The starting design is an antibody Fv, a VH domain paired with a VL domain, posed against a DUF6915 domain-containing protein from Bacteria. The target sequence shown may be only one domain of that protein. Every structure and outcome below is computed from modelled interfaces; none is measured.

Target: MAHPYHHAVSSARTFGGQPEEYLPIHNWFDQTKAHLPDVRHRALLHSSFGIFLCEQVFGATLTLATGRQVPVRLIGEQHVREDMGGEIPTVQDWLGDLPLRPWMTRGAARLSEEGT

Starting design: VH: EVQLQESGPSLVKPSQTLSLTCSVTGDSVTRLSWSWIRKFPGNKLEYMGYIFTLGSTYYHPSLKSRISITRDTSKNQHYLQLSSVTTEDTATYYCANLYEGYWGEGTLVTVSA VL: DIVLTQSPATLSVTPGDSVSLSCRASQSIDIDLHWYQQKSHESPRLLIKYASSRMSGIPSRFSGSGSGTDFTLSINSVETEDFGMYFCQQGFSKPKTFGGGTKLEIK

Computed backbone of the complex, before any changes:
């Protein structure tokens, strides 16, 4: 069972500082546990898009107590790689075989008609 | 301890398909992503692509039309296929997980008539 | 593609010397730069992740530094087992790329 503290320890070992400085970012990635009952909660944020969102929430860099700046992208990548076996999925990797439904194209159909 | 071992023919004729196997011990082939890297004569290293834990693949754009990386869970193996080879594909081929730093021993494949 | 330029191409040294190997990226890659050692007839061995994070089991005489575009691998007091090829590798953007290598050889 992955606890965000294990990721925070990894971040501190790799980038310096203390694990506690990294916990807010790692907790953010795992907040999706509240929304799905198993490891599939990772489909929500464990992707390249989730890392992009992480940067939007926390900014481009984390400044450690020592003044050292660590790219938030790398912290997010570390979290995702540790959970996903070394690489970072795209959203498409997660969606896989999710079928298109007619209701998904409602706005697009109107735009297409106008653009013709 | 995770160990990787490449196997396959050491000589392949031009225009044929190069096929290599990476045997994984010490972990499941589905728990980690697996990459193929090759080293050309002259020590140039090229990252070829990977098969992801979710089963999807990434291929270097220059190889996309000729490369296939697959896996077999029951054998705990993953595979490289490179079609339409030429002498320029002569290299030592490695399977690896770059993030963890796991590398196989490498296997030299020579493409020659 | 991000090009990594390593210099010098060859370093000839005596055991006990201290050396620095350079890797320069064609664009900023933050600290997403990794160092490998490859001895003759062996597979590459990951020495340092993320510019400066030494892997477990790697001797403390190896250290890495740099960020952005300029990176250095330093070896204090080279030992005979250290001779071989050294490669840098970036993970910042796909495709992942390697530098052309530096050969560390005995003088």
């Amino acid at each position: 069972m992955a606890h965000p503290y294990h990721h925070a320890v990894s971040s501190a070992r790799t980038f310096g500082g203390q694990p506690e400085e990294y916990l807010p970012i790692h907790n953010w990635f795992d907040q999706t546990k509240a929304h799905l009952p198993d490891v599939r909660h990772r489909a929500l944020l464990h992707s390249s898009f989730g890392i992009f969102l992480c940067e939007q929430v926390f900014g481009a860099t984390l400044t450690l107590a020592t003044g050292r700046q660590v790219p938030v992208r790398l912290i997010g990548e570390q979290h995702v790689r540790e959970d996903m076996g070394g690489e970072i999925p795209t959203v498409q990797d997660w969606l896989g075989d999710l079928p298109l439904r007619p209701w998904m194209t409602r706005g697009a159909a109107r735009l297409s008609e106008e653009g013709t | 301890e995770v160990q990787l071992q490449e196997s396959g023919p050491s000589l392949v004729k031009p225009s044929q398909t190069l096929s290599l196997t990476c045997s994984v011990t010490g972990d499941s082939v589905t728990r980690l992503s697996w990459s193929w890297i090759r080293k050309f004569p002259g020590n140039k290293l090229e990252y070829m692509g990977y098969i992801f834990t979710l089963g999807s693949t990434y291929y270097h754009p220059s190889l996309k039309s000729r490369i296939s990386i697959t896996r077999d869970t029951s054998k705990n193996q993953h595979y490289l296929q490179l079609s339409s080879v030429t002498t320029e594909d002569t290299a030592t081929y490695y399977c690896a997980n770059l993030y963890e730093g796991y590398w196989g021993e490498g296997t030299l494949v020579t493409v020659s008539a | 593609d991000i090009v990594l330029t390593q210099s010098p191409a060859t370093l000839s040294v005596t055991p006990g010397d201290s050396v620095s190997l350079s890797c320069r990226a064609s664009q900023s890659i933050d600290i997403d730069l990794h160092w490998y050692q490859q001895k003759s007839h062996e597979s590459p061995r990951l020495l340092i992740k993320y510019a400066s994070s030494r892997m477990s089991g790697i001797p403390s005489r190896f250290s890495g530094s740099g960020s952005g575009t300029d990176f250095t691998l330093s070896i204090n007091s080279v030992e005979t087992e250290d001779f071989g090829m050294y490669f840098c590798q970036q993970g910042f953007s796909k495709p992942k790329t390697f530098g052309g290598g530096t050969k560390l050889e005995i003088k």

Residues are numbered sequentially along each chain as shown, not by an antibody numbering scheme.

The modelled site combines helical surface (target residues Arg13 to Phe15, the stretch from Arg73 to Met84, and Asp93 with Trp94) and a loop running from Gly85 to Pro89. VH covers the loop and the Asp93 end. In CDR-H1, Leu32 packs against the target's Gly85, and Ser33 bonds to that glycine backbone to backbone while touching Glu87. In CDR-H2, Tyr50 lies on Glu87, Phe52 and Leu54 cover the surface from Met84 to Trp94, the Thr53 side chain hydrogen-bonds to the backbone of Met84, and Ser56 hydrogen-bonds to Asp93. In CDR-H3, Asn97 bonds to the backbone of Gly85 and Tyr99 packs on Arg81 and Gly86.

VL covers the other end. Asp30 and Asp32 in CDR-L1 form salt bridges with the target's Arg73, though Asp32 also sits near the like-charged Glu77. Ile31 and Tyr50 pack on Phe15 and Leu74, Tyr50 and Ser53 touch Thr14, and Phe92 rests on Arg73. Lys96 in CDR-L3 pairs with Glu87 but lies close to Arg81, which has the same charge.

This design is the first baseline. A variant replaces the baseline only when it shows a predicted gain.

## Variant 1: VH S56T

The mutation VH S56T, in CDR-H2, brings no clear predicted change, and the baseline stands. Ser56 hydrogen-bonds to the target's Asp93. Thr56 keeps that bond and adds some packing against the same residue. The likely reason for the neutral result is that both side chains carry the hydroxyl group that Asp93 can bond with.

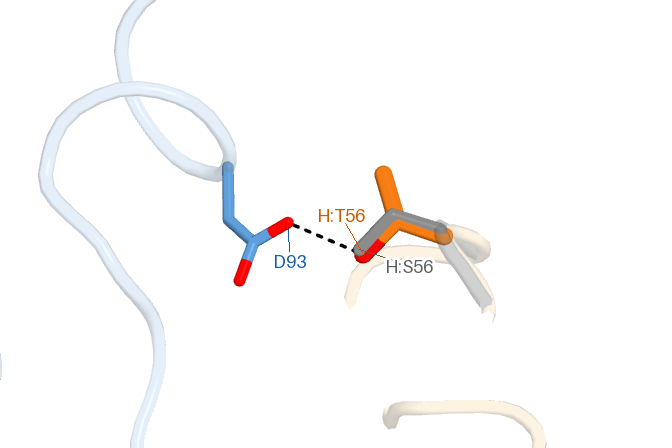
VH S56T beside the target's Asp93, with the old side chain in gray, the new one in orange and the target in blue. These views use one predicted model apiece and draw its polar contacts as dashes; the text goes by what most predictions agree on, which may be fewer bonds.

## Variant 2: VH Y99H + VL I31V

Two mutations are made together, VH Y99H in CDR-H3 and VL I31V in CDR-L1, and the prediction is again roughly level, so the baseline is unchanged. His99 still packs on the target's Arg81 and Gly86, as Tyr99 does. Val31 is shorter than Ile31: it loses Phe15 and only grazes Leu74. Elsewhere, VH Tyr47 picks up a hydrogen bond to Glu87, which may offset the thinner VL contact.

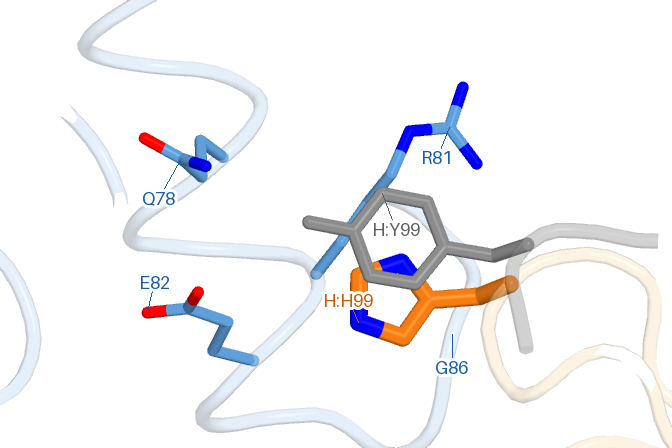
VH Y99H with the target's Gln78, Arg81, Glu82 and Gly86.

## Variant 3: VH F52W

VH F52W, in CDR-H2, gives a predicted loss and is not carried forward. Phe52 packs on the target's Met84, Glu87, Ile88, Pro89 and Asp93. Trp52 keeps Met84, Pro89 and Asp93 and reaches Trp94, but gives up Glu87 and Ile88. Its neighbors suffer too: Thr53 loses its hydrogen bond to the backbone of Met84, and Leu54 comes away from Met84 and Asp93. The larger ring probably crowds the rest of the loop.

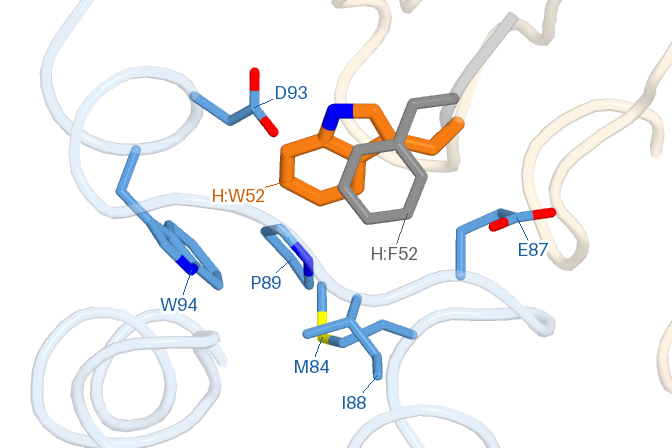
VH F52W with the target's Met84, Glu87, Ile88, Pro89, Asp93 and Trp94.

## Variant 4: VH L32H + VH S33N

With VH L32H and S33N together in CDR-H1, the result is a large predicted loss, and the baseline stays. Asn33 preserves what Ser33 does, namely the backbone bond to the target's Gly85 and the contact with Glu87. The visible change is at position 32, where Leu32 packs on Gly85 but His32 makes only slight contact. VL Ser53 gains a hydrogen bond to the backbone of Thr14, which does not rescue the variant. Swapping a greasy side chain for a polar one may contribute, but the two mutations are not separated, and the contacts alone hardly account for so large a drop.

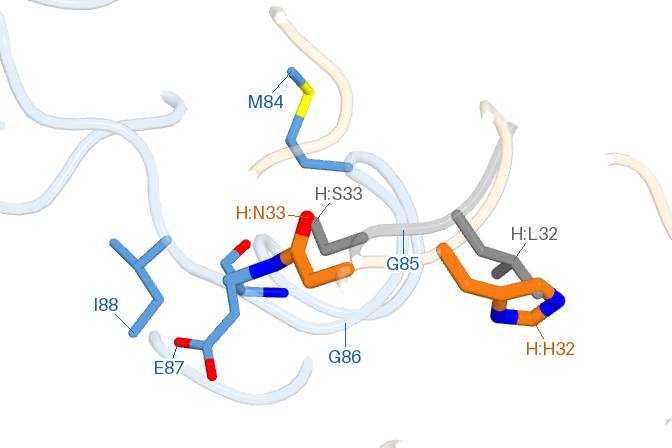
VH L32H and S33N with the target's Met84, Gly85, Gly86, Glu87 and Ile88.

## Variant 5: VL D32Y

The CDR-L1 mutation VL D32Y produces a predicted loss, so Asp32 remains in the baseline. Asp32 forms a salt bridge with the target's Arg73 and packs on Leu74, at the price of sitting near Glu77. Tyr32 removes that repulsion, hydrogen-bonds to both Arg73 and Glu77, and packs on all three residues. Ser53 also gains a bond to the backbone of Thr14. Against this, Ile31 and Tyr50 lose Phe15, and Phe92 loses Arg73. The new contacts probably do not repay the lost charge pairing and the disturbed neighbors.

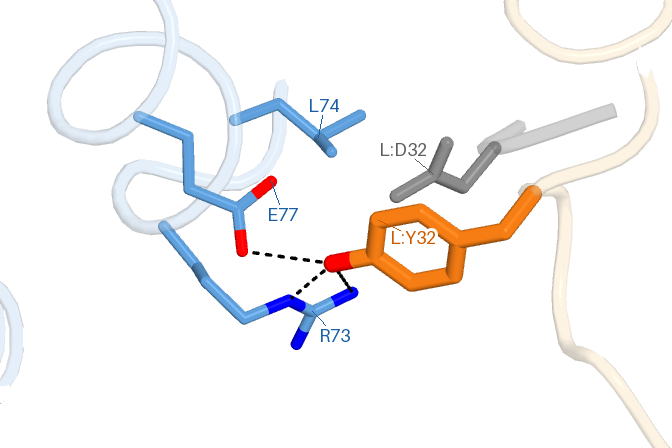
VL D32Y with the target's Arg73, Leu74 and Glu77.

## Variant 6: VL F92P

Replacing the CDR-L3 phenylalanine, VL F92P, leaves the prediction about where it was, and the baseline is kept. Phe92 packs on the target's Arg73, whereas Pro92 has no lasting contact with the target at all. The ring's contact therefore seems to be worth little here, perhaps because Arg73 is already held by the acidic residues of CDR-L1.

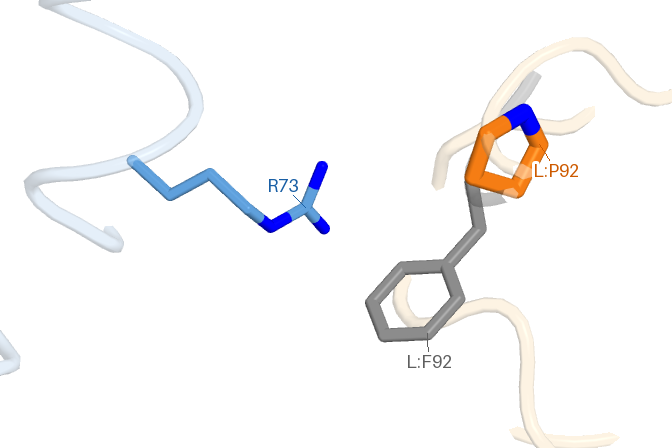
VL F92P with the target's Arg73.

## Variant 7: VL I31Y

VL I31Y, in CDR-L1, is predicted to be about equal to the baseline, which does not change. Ile31 packs on the target's Phe15 and Leu74. Tyr31 holds on to Leu74 but exchanges Phe15 for Pro71. One nonpolar contact replaces another, which plausibly explains the even result.

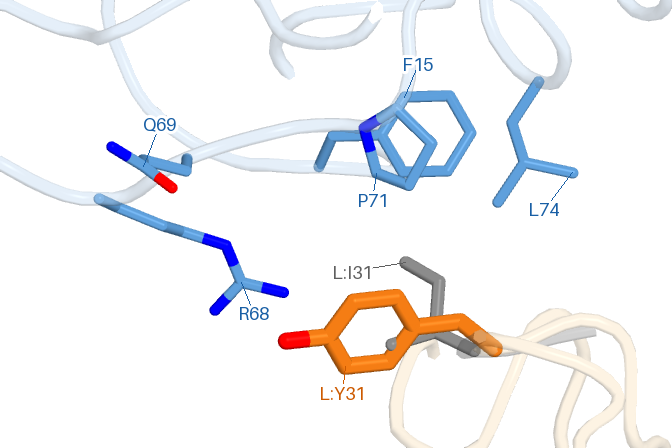
VL I31Y with the target's Phe15, Arg68, Gln69, Pro71 and Leu74.

## Variant 8: VH E100Y + VL F92Y

This variant joins VH E100Y in CDR-H3 to VL F92Y in CDR-L3. It shows a predicted gain and becomes the new baseline, carrying both mutations. Glu100 has no lasting contact with the target, while Tyr100 lightly touches Arg81, Glu82, Gly85 and Gly86. Tyr92 packs on Arg73 much as Phe92 does. The fresh contact at VH position 100 may be the source of the gain, but the mutations are tested only as a pair, so neither can be credited.

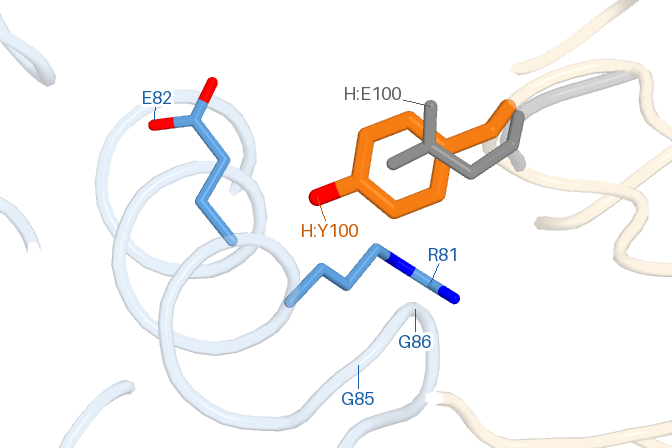
VH E100Y with the target's Arg81, Glu82, Gly85 and Gly86.

## Variant 9: VH S56Y

Measured against the new baseline, VH S56Y in CDR-H2 is a predicted loss and is dropped. Ser56 hydrogen-bonds to the target's Asp93. Tyr56 packs on Asp93 instead and bonds to both the backbone and the side chain of Asp97. Meanwhile Phe52 loses Ile88, and Leu54 loses Met84 and Asp93. As the smaller Thr56 was tolerated, the bulk of tyrosine is the likelier problem: it gains polar contacts at the edge while nearby packing comes loose.

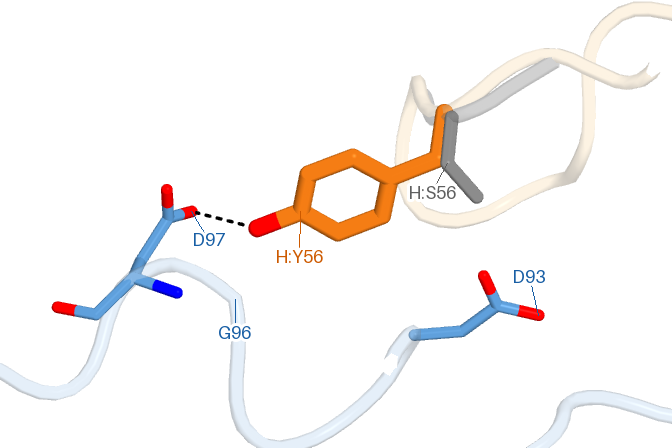
VH S56Y with the target's Asp93, Gly96 and Asp97.

## Variant 10: VH L32S + VH Y100V

VH L32S in CDR-H1 and Y100V in CDR-H3, made together, lead to a predicted loss, and the baseline keeps Leu32 and Tyr100. Ser32 only brushes the target's Gly85, where Leu32 packs. Val100 loses the light contacts that Tyr100 makes with Arg81, Glu82, Gly85 and Gly86. VH Asn97 also gives up its hydrogen bond to the backbone of Gly85. Both new side chains are smaller, so a thinner cover over this loop probably explains the loss, though the share of each mutation is unknown.

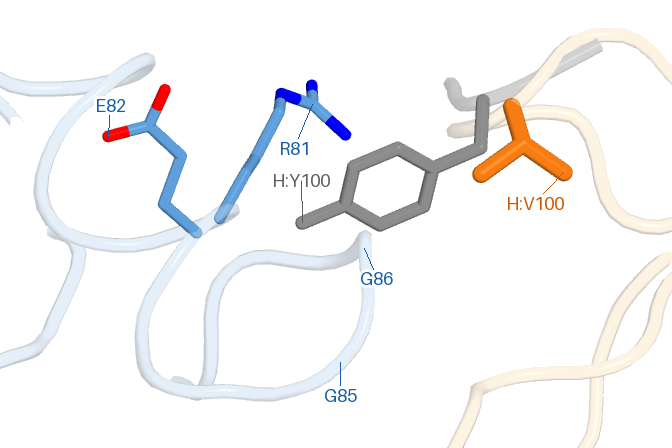
VH Y100V with the target's Arg81, Glu82, Gly85 and Gly86.

## Variant 11: VL S53A

VL S53A, in CDR-L2, makes no real difference to the prediction, and the baseline holds. Ser53 packs on the target's Thr14, and Ala53 does the same. The serine hydroxyl makes no listed bond in this baseline, so removing it probably costs little.

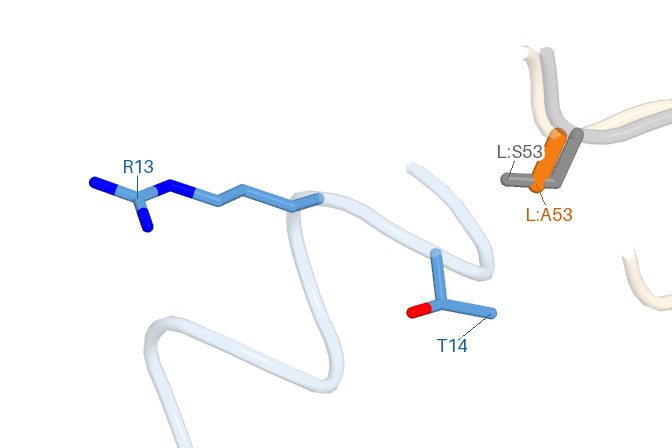
VL S53A with the target's Arg13 and Thr14.

## Variant 12: VH L32E + VH Y50R

The paired mutations VH L32E in CDR-H1 and Y50R in CDR-H2 cause a large predicted loss; the baseline is retained. Leu32 packs on the target's Gly85 and Tyr50 on Glu87. Neither Glu32 nor Arg50 settles into a position the model can place reliably. Arginine could in principle pair with Glu87, but no such bond is established. Exchanging two settled, largely nonpolar surfaces for mobile charged chains is a plausible cause, with the blame left undivided.

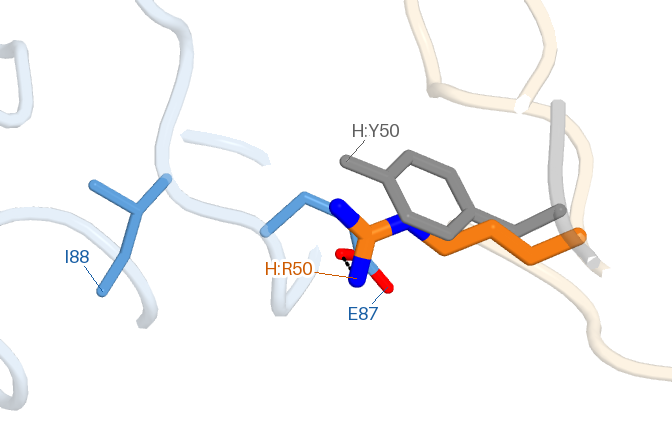
VH Y50R with the target's Glu87 and Ile88.

## Variant 13: VL G91D

The single mutation VL G91D, in CDR-L3, yields a predicted gain, and Asp91 enters the baseline. Gly91 has no side chain to offer and no lasting contact with the target. Asp91 forms a salt bridge with the target's Arg81, a residue that already lies near the like-charged VL Lys96. VH Phe52 loses its contact with Ile88, but the new pairing of opposite charges probably outweighs this.

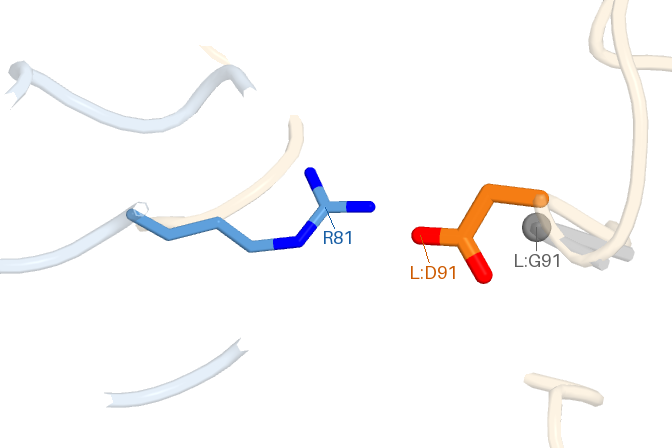
VL G91D with the target's Arg81.

## Variant 14: VL M55E

VL M55E, in CDR-L2, scarcely moves the prediction, and the baseline is unaltered. Met55 has no lasting contact with the target, and Glu55 makes only a faint one with Arg13. The charges are opposite, but no salt bridge forms, which may be why nothing is gained.

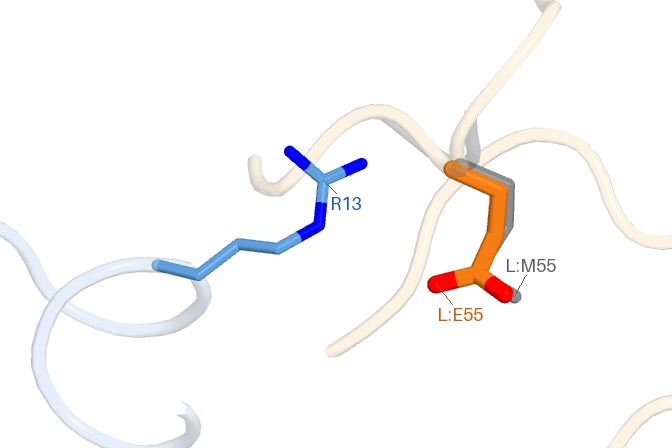
VL M55E with the target's Arg13.

## Variant 15: VL S56N

For VL S56N, the neighboring CDR-L2 position, the prediction is also about even, and the baseline remains as it is. Ser56 of VL does not reach the target in any lasting way, and Asn56 just grazes Arg13. VH Phe52 regains its contact with Ile88. Such slight contact at the rim probably adds too little to matter.

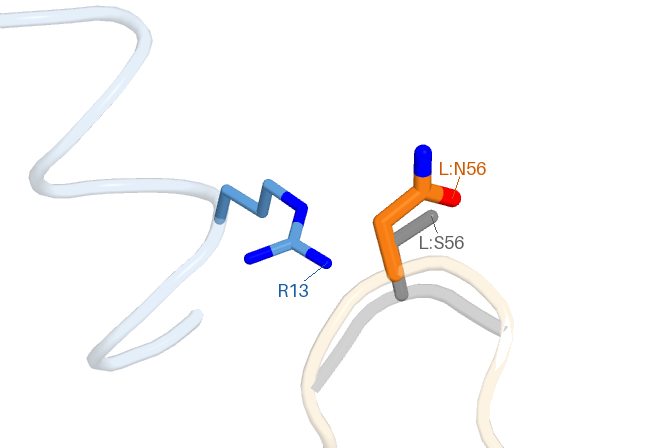
VL S56N with the target's Arg13.

## Variant 16: VH F52N

VH F52N, in CDR-H2, is a predicted gain, and the baseline now carries Asn52. In the preceding baseline, Phe52 packs on the target's Met84, Glu87 and Pro89. Asn52 gives up that packing for a hydrogen bond to Asp93. Its neighbors fill in: Thr53 now packs on Met84, Leu54 on Pro89 and Ser56 on Asp93. A smaller, polar side chain probably suits the acidic Asp93 and leaves the adjacent residues room to settle, the reverse of what Trp52 does.

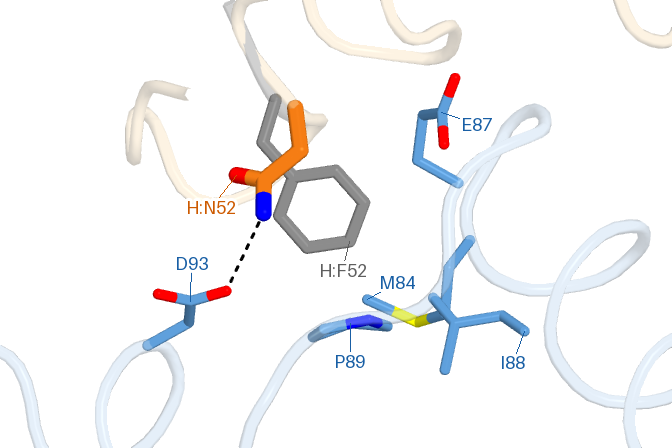
VH F52N with the target's Met84, Glu87, Ile88, Pro89 and Asp93.

## Variant 17: VL D30S

VL D30S, in CDR-L1, gives no clear predicted change, so Asp30 stays. Asp30 forms a salt bridge with the target's Arg73, while Ser30 only skims Pro71 and Arg73. The lost charge pairing is probably cushioned by VL Asp32, which also pairs with Arg73.

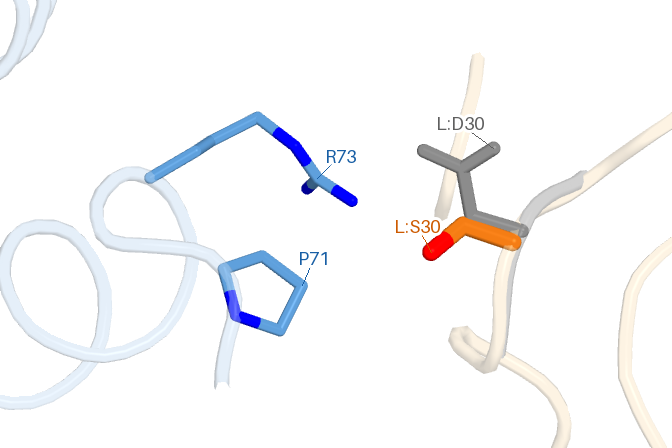
VL D30S with the target's Pro71 and Arg73.

## The overall best design

The best design overall is the baseline set by variant 16. It carries VH F52N + E100Y and VL G91D + F92Y, and shows a large predicted gain over the starting design, with a confidently modelled interface.

Final design: VH: EVQLQESGPSLVKPSQTLSLTCSVTGDSVTRLSWSWIRKFPGNKLEYMGYINTLGSTYYHPSLKSRISITRDTSKNQHYLQLSSVTTEDTATYYCANLYYGYWGEGTLVTVSA VL: DIVLTQSPATLSVTPGDSVSLSCRASQSIDIDLHWYQQKSHESPRLLIKYASSRMSGIPSRFSGSGSGTDFTLSINSVETEDFGMYFCQQDYSKPKTFGGGTKLEIK

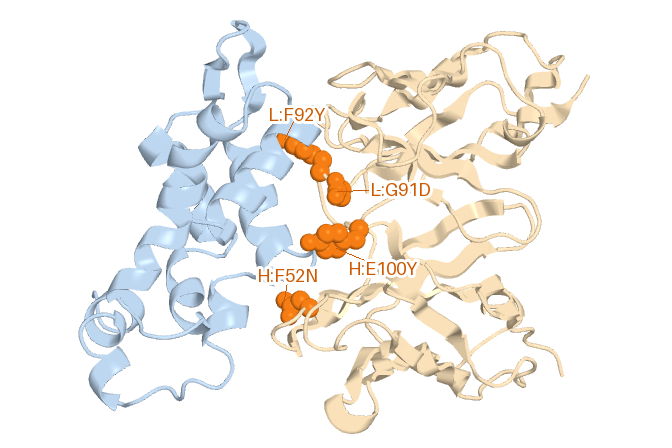
The whole final complex, with the target in pale blue, the binder in pale orange and the side chains that differ from the start as orange spheres.

## What this target wants from a binder

The predictions favor a VH that lies closely on the Gly85 to Pro89 loop and a VL that answers the target's arginines with acid.

On VH, position 32 appears to want a nonpolar side chain against Gly85. Histidine, serine and glutamate there all accompany losses, though always alongside a second mutation. Tyr50, over Glu87, is best kept, with the same reservation. Position 52 favors a small polar residue that can bond to Asp93, and tryptophan is to be avoided. Position 56 needs a compact hydroxyl side chain: serine and threonine serve equally, while tyrosine disturbs its surroundings. Thr53 and Leu54 are never mutated, but their contacts slip in both variants that place a bulkier ring beside them. At position 100, tyrosine looks preferable to glutamate or valine, though only paired mutations support this.

On VL, the clearest lesson is Asp91, whose salt bridge with Arg81 comes with a gain from a single mutation. Asp32 should stay to pair with Arg73, while Asp30 seems dispensable as long as Asp32 is present. Positions 31, 53, 55 and 56 tolerate the changes tried, so they are places to adjust other properties rather than to seek affinity. Position 92 tolerates even proline, which suggests its ring matters little.

What to avoid is bulk that dislodges neighboring residues, and charge placed where it finds no settled partner. A new contact is expected to help only when it leaves the existing ones in place or more than repays their loss.